# Reshaping a minibinder's interface with a DUF899 protein

The starting design was a 63-residue helical minibinder that sat across a helix and nearby loops of its target, a DUF899 domain-containing protein.

Target: MSLPEIVSREQWRAAREELRRREESARREREALGAERRRLPMVEVDPEYLFEGGDGKATLLDLFEGRSQLVVHHFMFAPEWVTGCPCCAAFLDQVGHLAHLRARDTSFAAVSRAPFTRILPFKARMGWTVPWYSSAPGDFNDDFEATVRDGGKPVERPGLSCFLRDRDRVFHTYSVYDADLDELGTTAALLDLTALGRRPAGSQALRLHDEYDF

Starting binder: MSDEPLSPEQIEKMKEHMKEQGGKYYEYFLEILEEAKKEGKLNFKYIQEYFERLYEELERKRR

From the binder's first helix, Met14, His17 and Met18 covered the target's Leu120, Lys123, Ala124 and Arg125, while Tyr25 of the second helix rested on target Phe116 and Leu120. Along the third helix, Phe44 nestled among target Val82, Thr83, Pro121, Phe122 and Arg125, and Gln48, Phe51, Glu52 and Tyr55 lined the stretch around target Thr117 and Arg118.

All structures and binding effects described here were predicted by computer, and none was measured experimentally. Each candidate was made from, and compared with, the parent, meaning the best binder up to that point.

## Along the target's helix

The first candidate combined Gln21Ser with Tyr55Gln and was expected to reduce affinity. In the parent, Gln21 only grazed target Leu120, Lys123 and Thr129, whereas Tyr55 lay against target Thr117. Losing that ring may have mattered, but the candidate could not be placed reliably on the target.

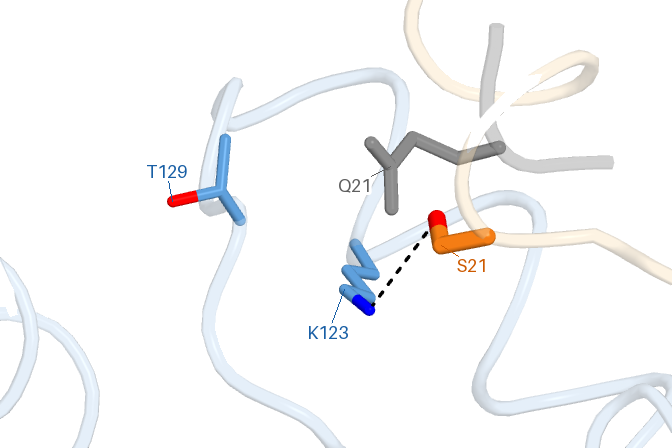
Gln21Ser near target Lys123 and Thr129, with the old side chain in gray, the new one in orange and target residues in blue. Dashes in these pictures mark polar contacts in a single prediction; only those that persist from model to model count as bonds in the text.

Lys45Glu with Ile47Gly also lowered the expected affinity. Lys45 had leaned on target Val82, and Ile47 had brushed target Pro121. No dependable complex emerged, though glycine tends to destabilize helices and could have loosened the binder's third.

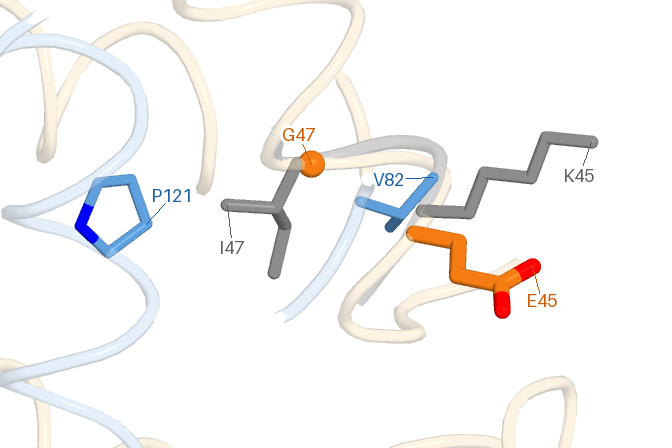
Lys45Glu and Ile47Gly, with target Val82 and Pro121.

For His17Phe plus Gln48Tyr, the prediction was reduced affinity. His17 had hydrogen-bonded to the backbone of target Trp128, and Gln48 to the backbone of target Val82 and Arg118. Phenylalanine's ring cannot donate such a bond, and tyrosine may have been too bulky at 48, but the new binding geometry was too uncertain to check either idea.

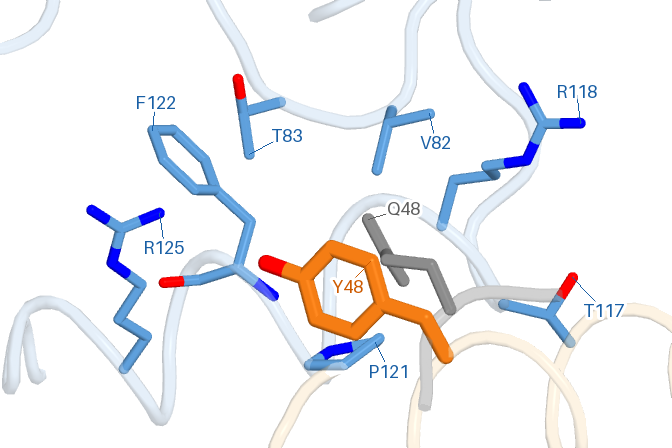
Gln48Tyr among target Val82, Thr83, Arg118, Pro121 and Phe122.

Pairing Met14Glu with Tyr25Met was expected to weaken binding. Met14 had covered target Ala124 and Arg125, and Tyr25 had met target Phe116 and Leu120. The model found no convincing placement, perhaps because one greasy contact acquired a charge while another lost its ring. The starting design remained the parent.

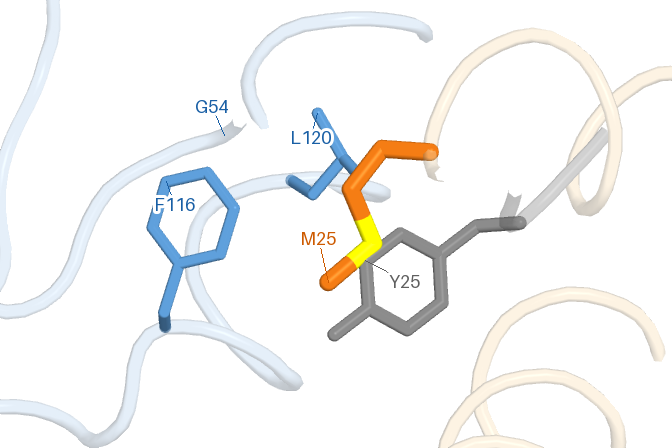
Tyr25Met beside target Gly54, Phe116 and Leu120.

## The edges of the interface

Ser2Asn and Gln10Lys together were expected to enhance affinity. Ser2, in the binder's opening loop, had hardly reached target Val82; Asn2 settled against it and hydrogen-bonded to target Arg125. On the first helix, Gln10 had skimmed target Asp210, whereas Lys10 formed a salt bridge with it, lay along target Arg125 and bonded to that residue's backbone. Both longer side chains plausibly helped by reaching polar partners, and both were carried forward.

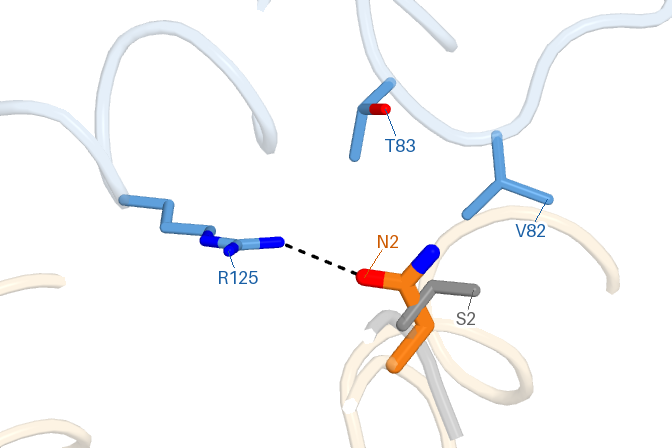
Ser2Asn with target Val82, Thr83 and Arg125.

Predicted affinity fell with Lys24Glu and Phe51Leu. The binder's loop residue Lys24 lost its salt bridge to target Glu52, and neighboring Tyr25 lost a hydrogen bond to the same glutamate. Leu51 kept the contacts with target Thr117 and Pro121, so the charge reversal looked the likelier cause, although it was not tested alone.

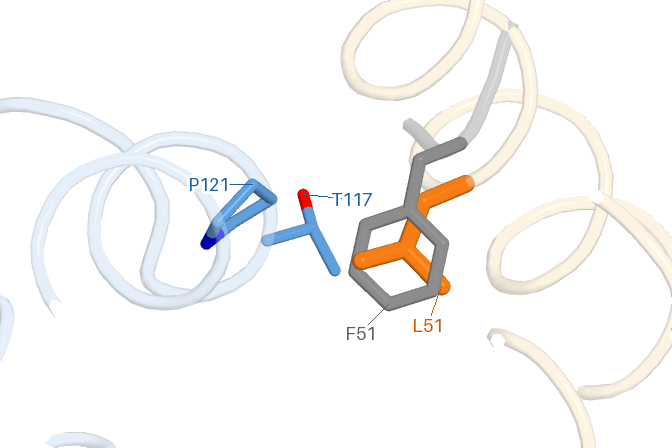
Phe51Leu against target Thr117 and Pro121.

## The first and third helices

The candidate carrying His17Tyr and Gln48Ala was expected to bind more tightly, and it became the parent. Tyr17 preserved histidine's contacts with target Lys123, Ala124, Gly127 and Trp128, including the backbone hydrogen bond. Ala48 gave up glutamine's bonds to target Val82 and Arg118. Elsewhere, binder Lys45 regained an earlier contact with target Val82, while the links to target Glu52 disappeared. These contacts did not readily explain the gain, though a small, helix-favoring alanine may have fitted more comfortably.

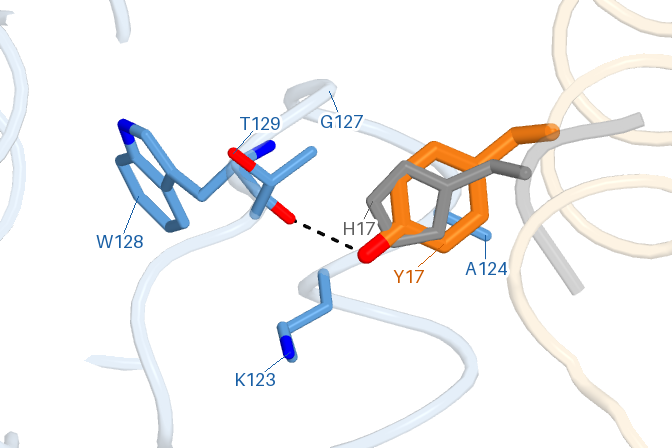
His17Tyr alongside target Lys123, Ala124, Gly127, Trp128 and Thr129.

Glu49Ile with Glu52Ser enhanced the predicted affinity, and both were kept. Binder position 49 stayed at the fringe of target Arg118. At binder position 52, a salt bridge to that arginine gave way to a hydrogen bond from serine to target Thr117. An exposed salt bridge often contributes little, which could explain why it was dispensable.

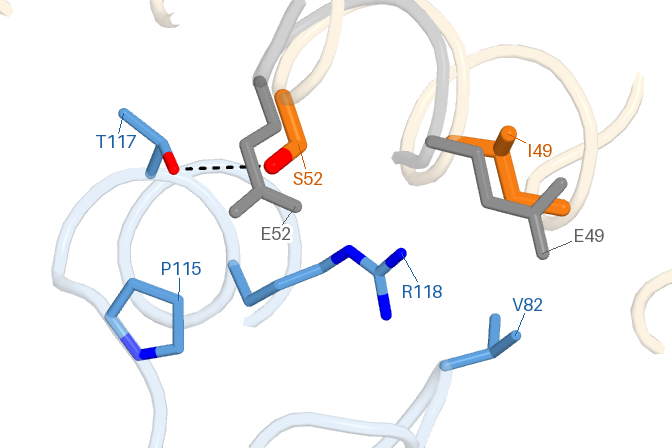
Glu52Ser and Glu49Ile near target Val82, Pro115, Thr117 and Arg118.

Lys10Gln plus Ser52Asp was expected to reduce affinity. Asp52 held the hydrogen bond to target Thr117 and restored a salt bridge to target Arg118, but Gln10 lost lysine's links to target Asp210 and Arg125. The ion pair at binder position 10 therefore seemed more valuable than one at 52.

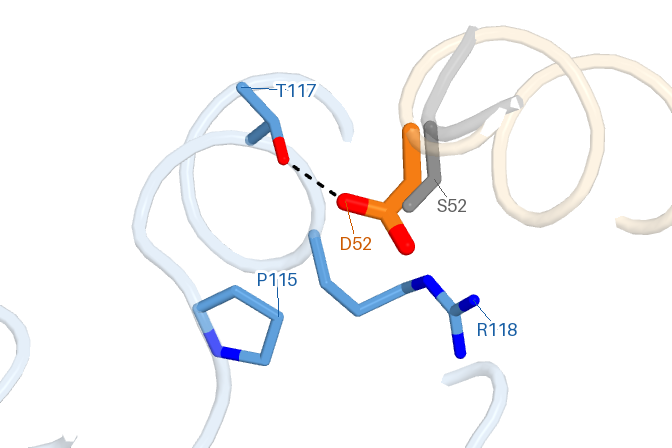
Ser52Asp with target Pro115, Thr117 and Arg118.

With Lys10Trp and Gly22Arg, expected affinity dropped sharply. Tryptophan could not replace lysine's charge opposite target Asp210, and arginine added bulk where Gly22 had just brushed target Leu120. Either might have disturbed the fit, and no trustworthy arrangement of the complex was found.

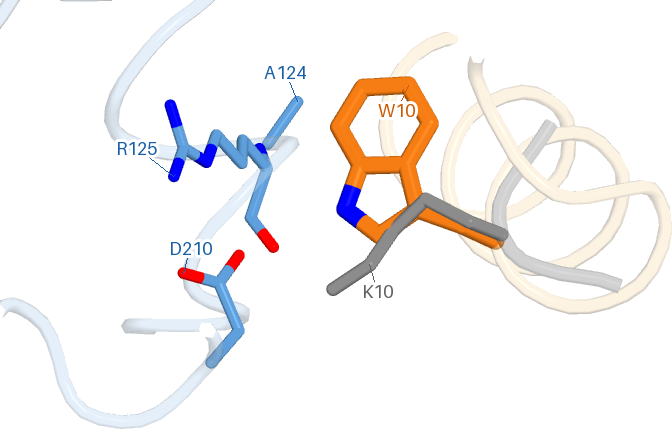
Lys10Trp laid onto the parent's pose, near target Ala124, Arg125 and Asp210.

Phe51Leu and Tyr55Arg were expected to reduce affinity greatly. The binder adopted a different pose: Leu51 moved to target Leu120 and Ala124, while Arg55 met target Met126 and Gly127 and hydrogen-bonded to target His209 and the Arg125 backbone. Both original rings had rested on target Thr117, so together they may have held the third helix in register.

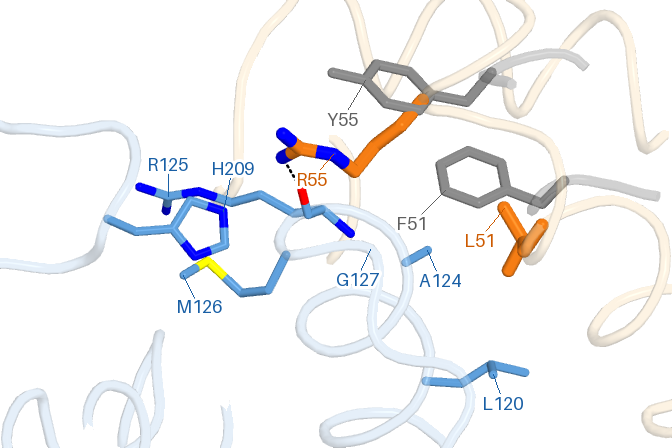
Tyr55Arg and Phe51Leu, with the old binder laid onto the new pose, near target Leu120, Ala124, Arg125, Met126, Gly127 and His209.

Ala48Val with Ser52Thr brought a large predicted loss of affinity. Val48 made fuller contact with target Val82 and Arg118 than alanine had, but Thr52 lost the hydrogen bond to target Thr117. Both new side chains branch close to the backbone, which may have strained the helix or held it away from the target.

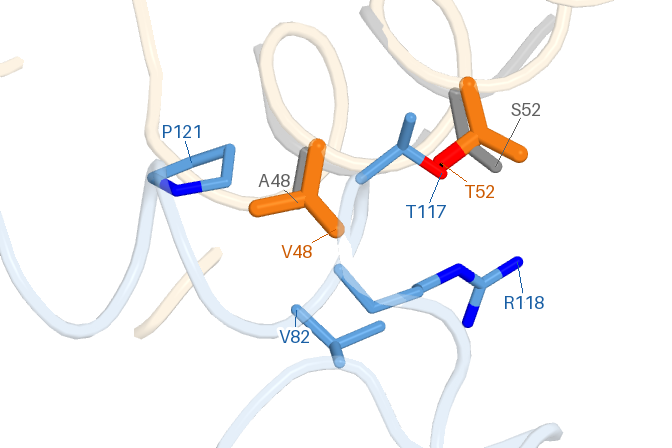
Ala48Val and Ser52Thr facing target Val82, Thr117, Arg118 and Pro121.

## The aromatic and nonpolar contacts

Tyr17Trp combined with Gln21Tyr was expected to enhance affinity. Trp17 retained tyrosine's contacts, including the bond to the backbone of target Trp128, and also reached target Leu120. Tyr21 lay on target Thr129, where glutamine had had no lasting partner. The rings probably covered more surface without sacrificing the hydrogen-bond donor, and this candidate became the parent.

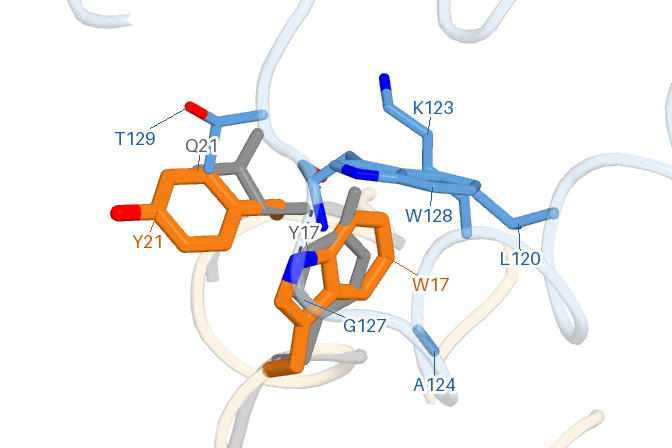
Tyr17Trp and Gln21Tyr with target Leu120, Lys123, Ala124, Gly127, Trp128 and Thr129.

For Phe44Leu with Ala48Tyr, much weaker binding was predicted. Leu44 touched only Arg125 of the target pocket that phenylalanine had filled, and Tyr48 took over target Val82, Thr83, Pro121 and Phe122. The parent's backbone hydrogen bond from Ala48 to target Arg118 vanished, and binder Ser52 switched from target Thr117 to Arg118. A ring supplied from the next helical turn was apparently a poor substitute.

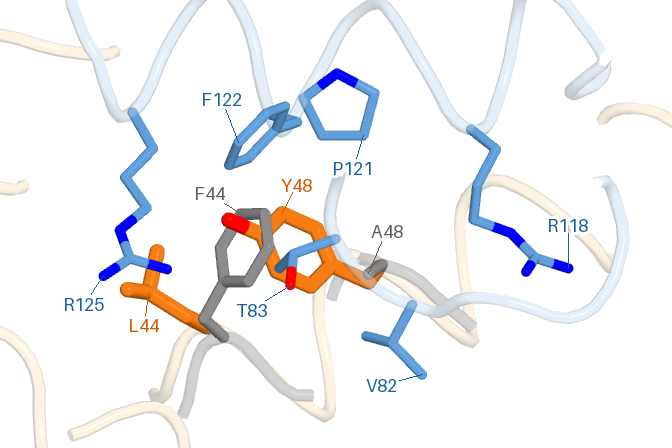
Ala48Tyr and Phe44Leu among target Val82, Thr83, Arg118, Pro121, Phe122 and Arg125.

Met18Lys and Tyr25Arg were expected to cut affinity severely. Met18 and Tyr25 had together covered target Phe116, Leu120 and Ala124. The candidate had no reliable bound position, consistent with the cost of pressing charges onto a nonpolar patch.

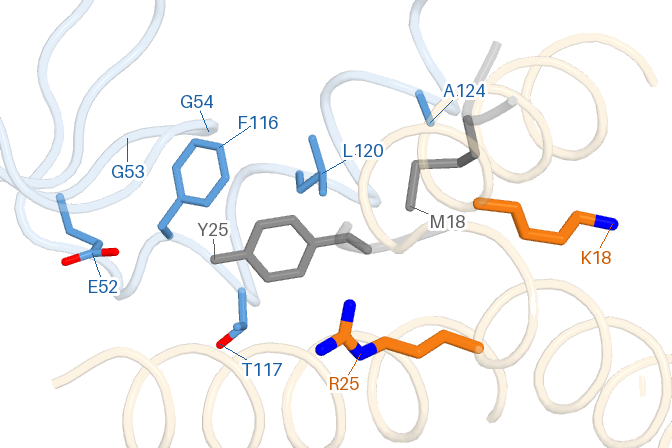
Tyr25Arg and Met18Lys laid onto the parent's pose, near target Glu52, Phe116, Leu120 and Ala124.

## The interface as a whole

The best design carried Ser2Asn, Gln10Lys, His17Trp (by way of tyrosine), Gln21Tyr, Gln48Ala, Glu49Ile and Glu52Ser. Its interface was modelled with confidence, and its expected affinity was far above that of the start.

Final binder: MNDEPLSPEKIEKMKEWMKEYGGKYYEYFLEILEEAKKEGKLNFKYIAIYFSRLYEELERKRR

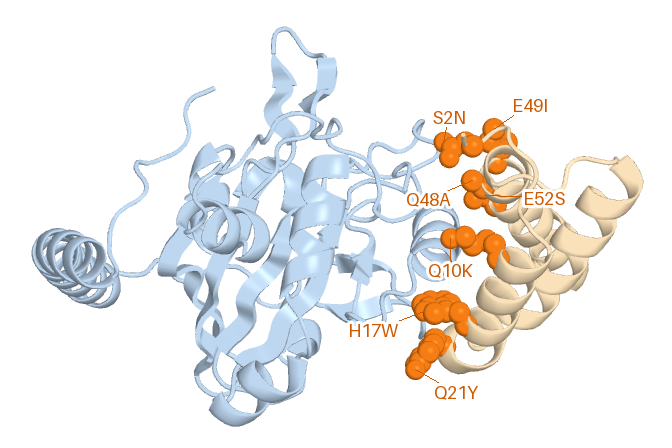
The final complex, with the target in pale blue, the binder in pale orange and side chains that differ from the start as orange spheres.

Because mutations came in pairs, preferences at single positions remained inferences. The predictions favored a nonpolar binder face over the target's helix: Met14, Met18 and Tyr25 on one side, Phe44 in the pocket beside target Pro121, and Phe51 and Tyr55 over target Thr117. Binder position 17 did best with a large ring able to donate a hydrogen bond, accompanied by tyrosine at 21. Around that face, they favored Asn2 near target Arg125, Lys10 opposite target Asp210, and small residues at 48 and 52, with serine bonding to target Thr117.

The same predictions argued against charges on the binder's nonpolar face, an acidic residue opposite target Glu52, glycine within the third helix, bulky or branched replacements for Ala48 and Ser52, and removal of the rings at 25, 44, 51 and 55.